Student: The target is a bacterial DUF1643 domain-containing protein: MQKNAIFSKDRKYRYILSRIWDETKPMIMIIGLNPSIADEREDDPTIRRCISFSKSWGYGGVYMLNLFAFRATQPSNMFEAMNPIGSENDNFIEIYSKKVDKIVCAWGNHGVYKNRSHYIRENFNNLFYLKMNQSGEPSHPLYLKSDLVLQKWK

The starting design is a 70-residue minibinder: MSSLSKKQKEFLIDLLRLGERRIRPENRPEYEEFYKKFLKRIEETKDGSPEYFQKLTQMVVDFNEELFSR

Folding the sequences together gives this model.
């Protein structure tokens, strides 16, 4: 499996995490809230779930991006950051959106913070989700059932 | 001995051009100089490895961040 990640120079922001296990198959993008501990070598529980889902859907790799590129294990630390989105984050979402079959939205209820859910919905098509929260925001993939299938959002 | 693929070169150029959209006028000469040197580097390199491609990608990211953080 190919493992890569691209960070800001100070490594406070992670713009993309990639995991590729079969280059002959299409790639999928998953957009979460913000990065935690995974890097170019180590996985975390979230990316392990995303790999498992992506394999079950027939994909050969996953690009993990986020509404906010600021690395934090707790969302409260992200909300305190002066610039939680990160200067290159939207550029990475845009360029990688052209390299994938589908975009899966999985950022949870906090995705409304700084209008980020709205930004994605306004600027991208071919959006999917696994489960929709009562708020109208797509659920985070951690702790979801392993047999969920993609549902079209727009 | 293999050069970067066409797709790798296109990705690097596209990423650099996305950064261009945010250039303040006072930084344009520095951007143009980097663009020329970077384009020459990716066209002339004999290292088409995934590792070098990742290094080149990081160079563009670092440049874009530095230029726009000012």
């Amino acid at each position: 499996m190919q493992k890569n990640a691209i960070f800001s120079k100070d490594r406070k922001y992670r713009y993309i995490l990639s995991r590729i296990w079969d280059e002959t198959k299409p790639m999928i993008m998953i957009i979460g809230l913000n990065p935690s501990i995974a890097d170019e070598r180590e996985d975390d529980p979230t990316i392990r779930r995303c790999i498992s889902f992506s394999k079950s859907w027939g994909y050969g790799g996953v690009y993990m991006l986020n509404l906010f590129a600021f690395r934090a294990t707790q969302p409260s630390n992200m909300f305190e950051a002066m610039n939680p989105i990160g200067s290159e984050n939207d550029n990475f979402i845009e360029i990688y959106s052209k390299k994938v079959d589908k975009i899966v939205c999985a950022w949870g209820n906090h995705g409304v913070y700084k209008n980020r859910s709205h930004y994605i919905r306004e600027n991208f098509n071919n959006l999917f989700y696994l489960k929709m929260n009562q708020s109208g925001e797509p659920s985070h993939p951690l702790y979801l059932k392993s047999d969920l299938v993609l549902q079209k959002w727009k | 001995m293999s050069s970067l693929s066409k797709k790798q070169k296109e990705f690097l150029i596209d990423l650099l051009r996305l950064g261009e959209r945010r250039i303040r006028p006072e930084n344009r000469p520095e951007y143009e100089e980097f663009y020329k040197k970077f384009l020459k580097r990716i066209e002339e390199t004999k290292d088409g490895s995934p590792e070098y491609f990742q290094k080149l990608t990081q160079m563009v990211v670092d440049f874009n961040e530095e230029l726009f953080s000012r």

Where do they meet?

Tutor: Binder helix 1 lies against the target helix bearing Asn91, Phe92, Glu94, Ile95, Tyr96 and Lys99. Binder helix 3 follows the target's strand and loop from Asn4 to Lys9, also reaching Tyr15 and Glu88. All structures and binding effects here are computed, not measured.

Student: The first variant makes two replacements in the binder, Leu15Phe and Asn64Thr. Leu15 packs against target Phe92 and Ile95; Asn64 grazes target Glu88. Is predicted binding diminished?

Tutor: Yes, greatly, and no reliable pose emerges. Phenylalanine may be too bulky for that hydrophobic contact, though Thr64 could contribute.

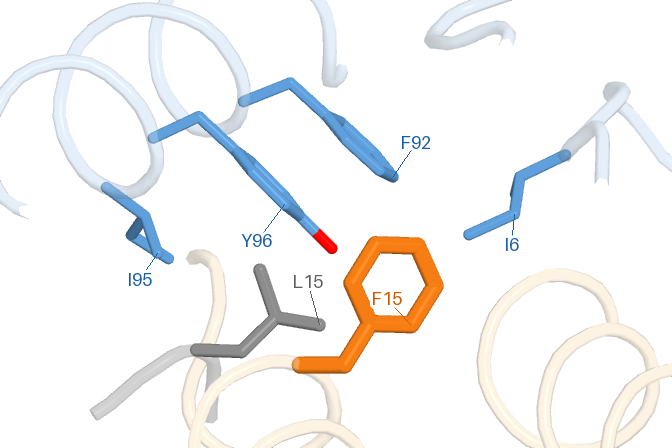
Leu15Phe near target Phe92 and Ile95, with the old side chain gray, the new one orange and target residues blue. In every panel, a dashed line is a polar contact in that particular model; the discussion ignores those that don't recur across predictions.

Student: Met1Gln, Gln8Arg and Pro50Gln replace residues without steady target contacts. Where does this variant stand against the running best, the starting design?

Tutor: Behind it in predicted binding. Gln50 brushes target Gln2 and Asn4, and binder Asn64 gains a hydrogen bond to target Glu88. These contacts don't explain the decline.

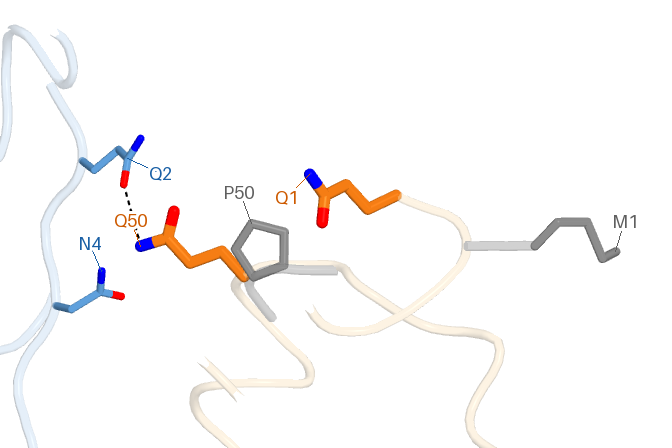
Pro50Gln and Met1Gln, with target Gln2 and Asn4.

Student: Leu18 rests on target Asn91 and Ile95. Gln58 hydrogen-bonds to target Phe7's backbone. Glu65 touches target Ser8 and Glu88 and hydrogen-bonds to Tyr15 and Lys9's backbone. What consequence do Leu18Lys, Gln58Leu and Glu65Ile have?

Tutor: Predicted binding becomes much weaker, with no dependable pose. Leucine and isoleucine side chains cannot hydrogen-bond, so the target's strand and loop probably lose their polar partners.

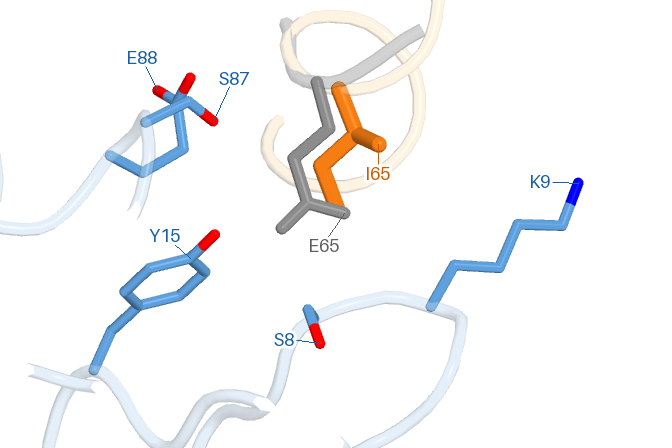
Glu65Ile laid onto the earlier design's pose, with target Ser8, Lys9 and Tyr15.

Student: Is binding worse or better with Leu18Met, Asp62Asn and Phe68Met? Leu18 contacts target Asn91 and Ile95, Asp62 grazes target Lys9, and Phe68 has no steady partner.

Tutor: Worse, as modelled. Met18 adds target Glu94 to its contacts, Asn62 settles against target Lys9, and Met68 stays unengaged. Losing a negative charge near that lysine might matter, but the contacts leave the cause open.

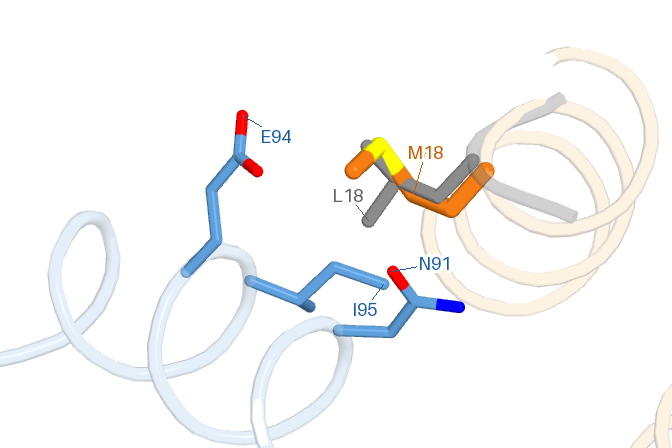
Leu18Met with target Asn91, Glu94 and Ile95.

Student: In helix 3, Gln54 hydrogen-bonds to target Ala5's backbone, while Phe68 lacks a steady contact. Do Gln54Asn and Phe68Tyr push affinity up or down?

Tutor: Up, by prediction, making this the running best. The shorter Asn54 packs against and hydrogen-bonds to target Asn4, and Tyr68 reaches target Ser87. Both plausibly suit these polar edges of the site, though their contributions can't be separated.

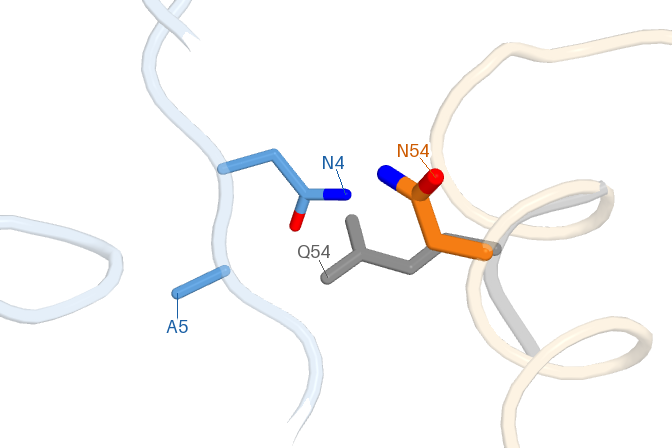
Gln54Asn with target Asn4 and Ala5.

Student: Arg22 bonds to target Ser87's backbone and salt-bridges Glu88, Asn54 holds target Asn4, and Thr57 touches target Ile6. Do Arg22Tyr, Asn54His and Thr57Tyr diminish binding?

Tutor: Yes, sharply in the prediction, which finds no convincing pose. The salt bridge becomes impossible, and three new rings may crowd the interface.

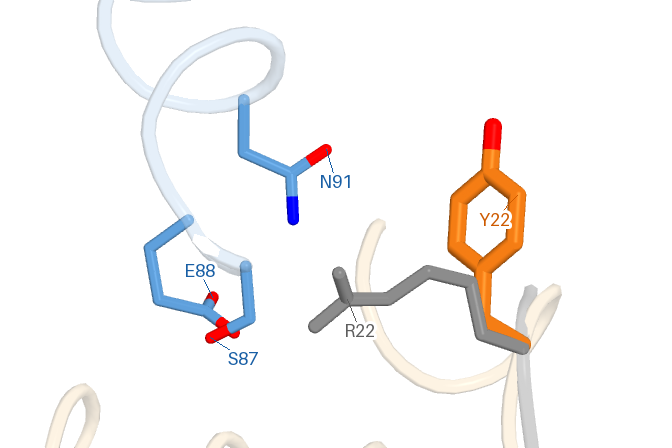
Arg22Tyr laid onto the earlier design's pose, with target Ser87, Glu88 and Asn91.

Student: Phe11 covers target Ile95, Tyr96 and Lys99, Leu15 meets target Phe92 and Ile95, and Arg22 holds target Ser87 and Glu88. Where do Phe11Leu, Leu15Ala and Arg22Val leave us?

Tutor: Far behind the running best in predicted binding, without a trustworthy pose. All three side chains shrink, probably costing helix 1 both hydrophobic packing and a polar attachment.

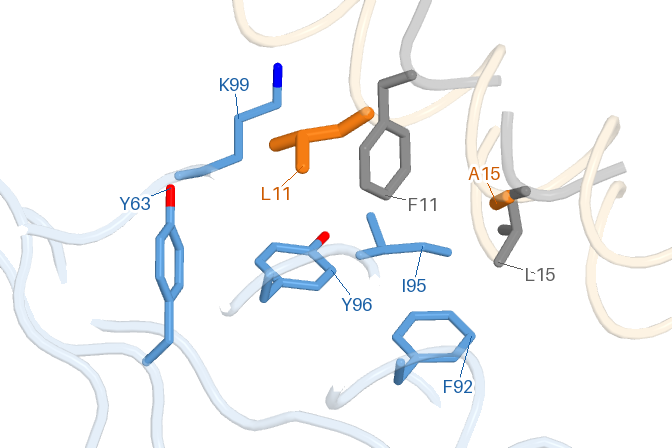
Phe11Leu and Leu15Ala with target Phe92, Ile95, Tyr96 and Lys99.

Student: What follows from Phe11Tyr, Val61Leu and Glu65Trp? Phe11 lies on the target helix, Val61 on target Tyr15 and Phe92, and Glu65 bonds to target Lys9 and Tyr15.

Tutor: Much weaker predicted binding, and no settled pose. Each side chain grows, so crowding is plausible, and tryptophan cannot accept hydrogen bonds as glutamate does.

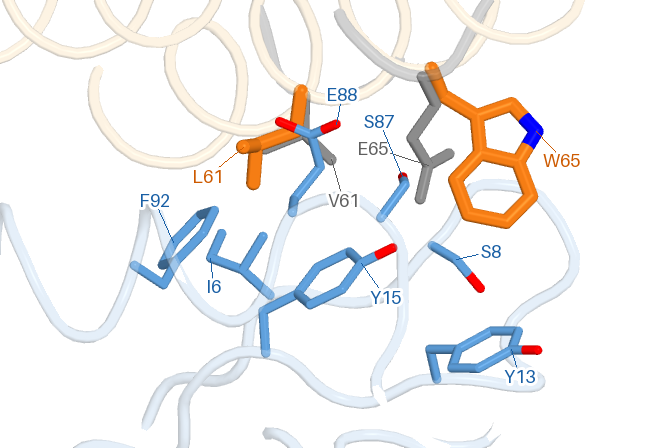
Glu65Trp and Val61Leu laid onto the earlier design's pose, with target Ser8, Tyr15 and Phe92.

Student: Leu15 contacts target Phe92 and Ile95, Arg21 salt-bridges target Glu94, and Gln58 bonds to target Phe7's backbone. Is binding worse or better with Leu15Ala, Arg21Trp and Gln58His?

Tutor: Far worse, as computed, and the binder sits differently. Ala15 now meets target Ile6, Trp21 hydrogen-bonds to target Glu88, and His58 skims target Arg11 and Glu40. The lost contacts presumably helped hold the original orientation.

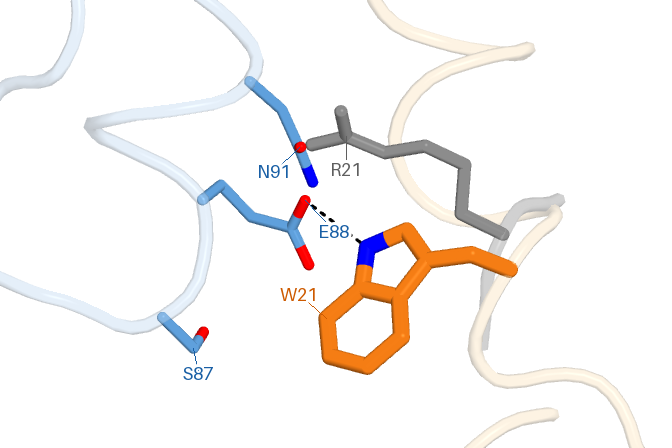
Arg21Trp, with the old binder laid onto the new pose, near target Ser87, Glu88 and Asn91.

Student: Asn54 bonds to target Asn4, Asn64 grazes target Glu88, and Glu65 bonds to target Lys9 and Tyr15. Would you expect Asn54His, Asn64Gln and Glu65Leu to raise or lower affinity?

Tutor: Predicted affinity goes far down, and the pose is unresolved. Every variant lacking Glu65 has fared this way, suggesting its carboxylate matters, although other replacements always came along.

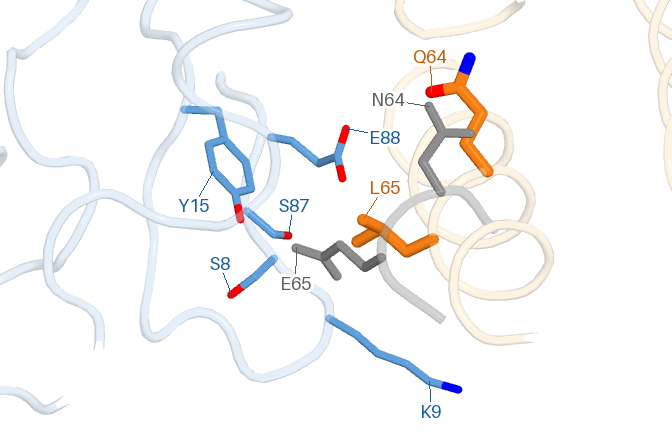
Glu65Leu and Asn64Gln with target Lys9, Tyr15 and Glu88.

Student: Is binding diminished by Phe11Val, Asn54Gln and Asn64Asp? Phe11 spans target Ile95, Tyr96 and Lys99, Asn54 holds target Asn4, and Asn64 lightly touches target Glu88.

Tutor: Yes, the predicted loss is large. Val11 keeps target Ile95 and Tyr96 but misses Lys99, and Gln54 regains target Ala5's backbone. Asp64 puts a negative charge beside target Glu88, so repulsion is a likely contributor.

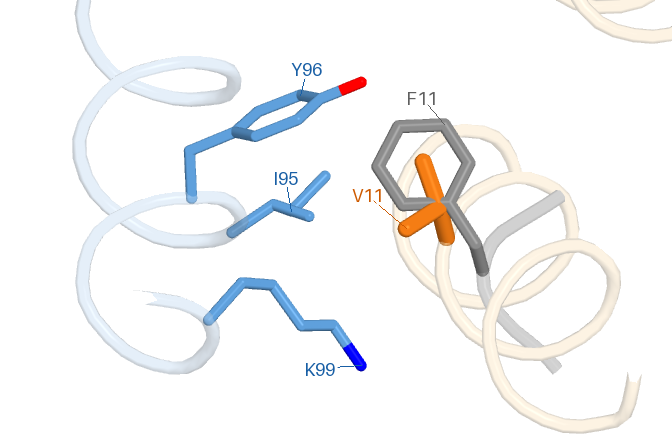
Phe11Val with target Ile95, Tyr96 and Lys99.

Student: Lys7 has no steady partner, Phe11 sits on target Ile95, Tyr96 and Lys99, and Thr57 touches target Ile6. Where does the variant with Lys7Asp, Phe11Ile and Thr57Leu stand?

Tutor: Ahead in predicted binding, so it becomes the running best. Binder Asp7 and Glu10 both salt-bridge target Lys99, Ile11 keeps phenylalanine's partners, and Leu57 spans target Ile6 and Phe92. Complementary charge and fuller hydrophobic packing probably outweigh losses such as binder Arg21's salt bridge to target Glu94.

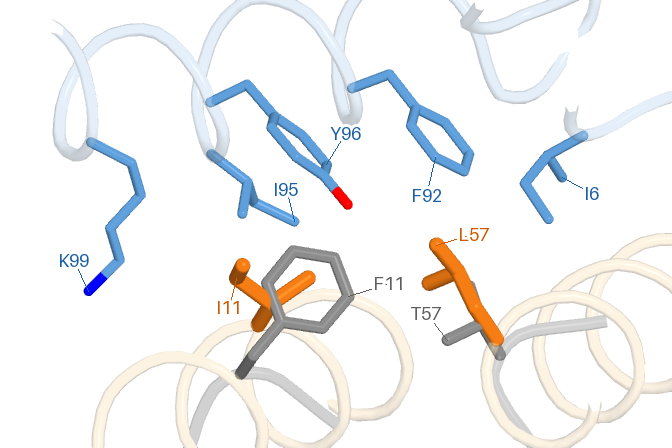
Phe11Ile and Thr57Leu with target Ile6, Phe92, Ile95, Tyr96 and Lys99.

Student: What consequence do Glu10Asp, Ile11Val and Leu18Asp have? Glu10 pairs with target Lys99, Ile11 touches target Ile95, Tyr96 and Lys99, and Leu18 touches target Asn91 and Ile95.

Tutor: Modelled binding becomes weaker. Val11 keeps its partners, but Asp10 loses the salt bridge, apparently being too short. Asp18 leaves target Ile95 and approaches target Glu94, which probably repels it.

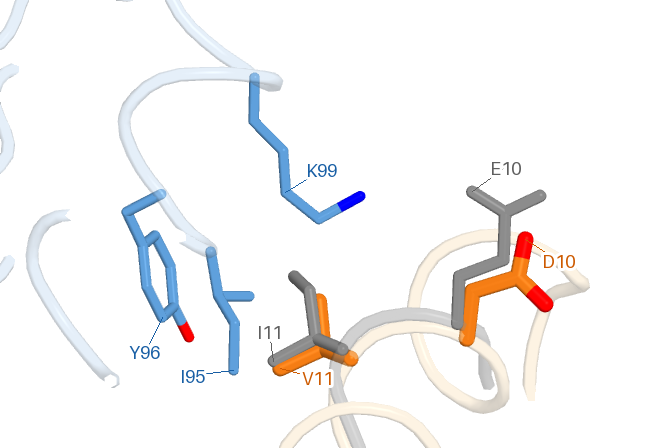
Ile11Val and Glu10Asp with target Ile95, Tyr96 and Lys99.

Student: Leu18 lies on target Asn91 and Ile95, Pro50 touches target Gln2, and Phe53 brushes target Tyr96. Is binding worse or better with Leu18Val, Pro50Arg and Phe53Glu?

Tutor: Neither; the prediction is about the same, and the running best stays. Arg50 adds target Ile20 and a salt bridge to Glu23, while Val18 retains only target Asn91 and Glu53 has no steady contact. Binder Leu57 also loses target Phe92, so gains and losses may cancel.

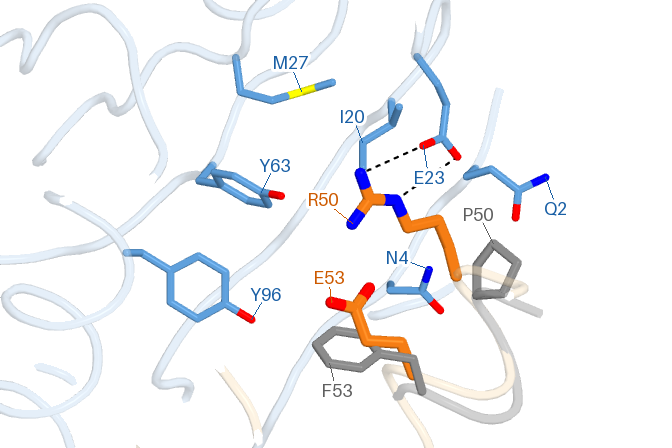
Pro50Arg and Phe53Glu with target Gln2, Ile20, Glu23 and Tyr96.

Student: Leu15 and Leu18 flank target Ile95, with Leu15 also on Phe92; Gln58 touches target Ile6 and bonds to Phe7's backbone. Which way do Leu15Asn, Leu18Tyr and Gln58Tyr push affinity?

Tutor: Down, as computed. Tyr58 hydrogen-bonds to the backbones of target Ala5 and Phe7, and Asn15 to target Asn91. But Asn15 loses target Phe92, and Tyr18 trades target Ile95 for Glu94. The new hydrogen bonds seemingly cannot repay the lost hydrophobic packing.

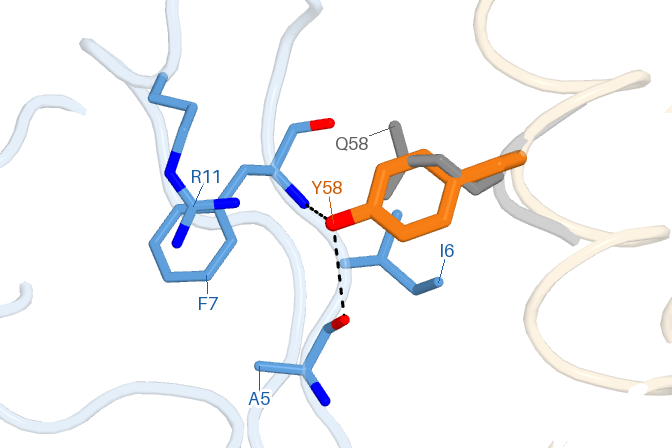
Gln58Tyr with target Ala5, Ile6 and Phe7.

Student: Arg22 holds target Ser87 and Glu88, Asn54 bonds to target Asn4, and Asn64 now hydrogen-bonds to target Glu88. Is binding diminished with Arg22Lys, Asn54Ser and Asn64Gln?

Tutor: No, predicted binding is enhanced, giving a new running best. Lys22 keeps the Ser87 backbone bond without the salt bridge, Ser54 keeps the Asn4 bond, and Gln64 only grazes Glu88. Binder Glu65 and Tyr68 gain hydrogen bonds to target Ser87 and Glu88 respectively, so the benefit may come through these neighbors.

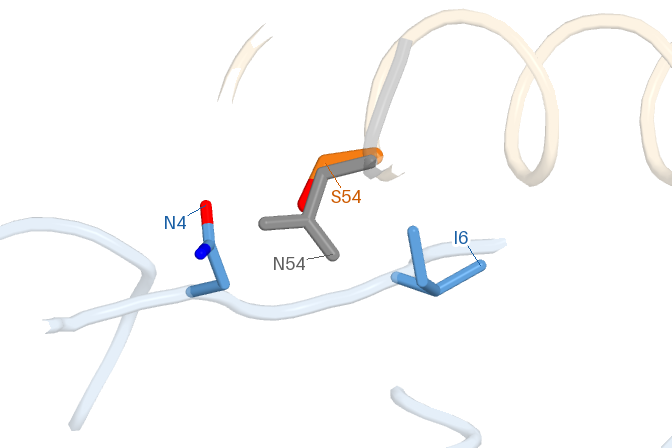
Asn54Ser with target Asn4 and Ile6.

Student: Leu15 contacts target Phe92 and Ile95, and Pro50 contacts target Gln2. Where do Leu15Val and Pro50His stand relative to the running best?

Tutor: Behind it, by prediction. His50 adds target Ile20 and a hydrogen bond to Glu23, but Val15 loses target Phe92, and binder Glu65 loses target Tyr15. Peripheral gains probably don't compensate for a looser center.

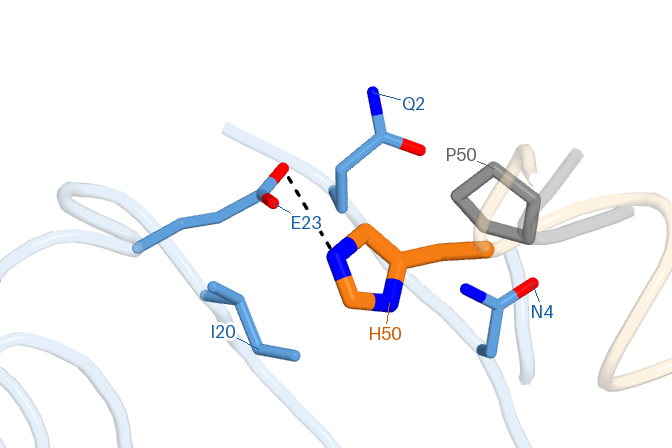
Pro50His with target Gln2, Ile20 and Glu23.

Student: Which design is best overall?

Tutor: The one carrying Lys7Asp, Phe11Ile, Arg22Lys, Gln54Ser, Thr57Leu, Asn64Gln and Phe68Tyr. It has a confidently modelled interface and far better predicted binding than the start.

Its sequence is: MSSLSKDQKEILIDLLRLGERKIRPENRPEYEEFYKKFLKRIEETKDGSPEYFSKLLQMVVDFQEELYSR

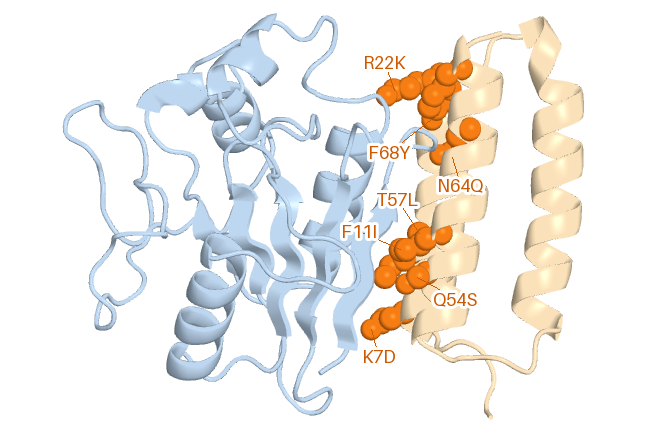
The final complex, with the target pale blue, the binder pale orange and side chains differing from the start as orange spheres.

Student: What does this target want from a binder?

Tutor: The predictions favor medium-sized aliphatic side chains, binder Ile11, Leu15, Leu18, Leu57 and Val61, over the hydrophobic patch of target Ile6, Phe92, Ile95 and Tyr96. Around it they favor matched polar partners: binder Asp7 and Glu10 for target Lys99, Gln58 for Phe7's backbone, and Glu65 for Tyr15, Ser87 and Lys9's backbone. At the edges, they favor a small hydrogen-bonding residue at binder position 54 for target Asn4, and binder Lys22 and Tyr68 near target Ser87 and Glu88.

They disfavor replacing binder Leu15 or Glu65, placing acids at positions 18 or 64 beside target glutamates, and enlarging several interface residues at once. Extra contacts from position 50 bring no net predicted gain. Since every variant combines replacements, these preferences for individual positions remain inferences.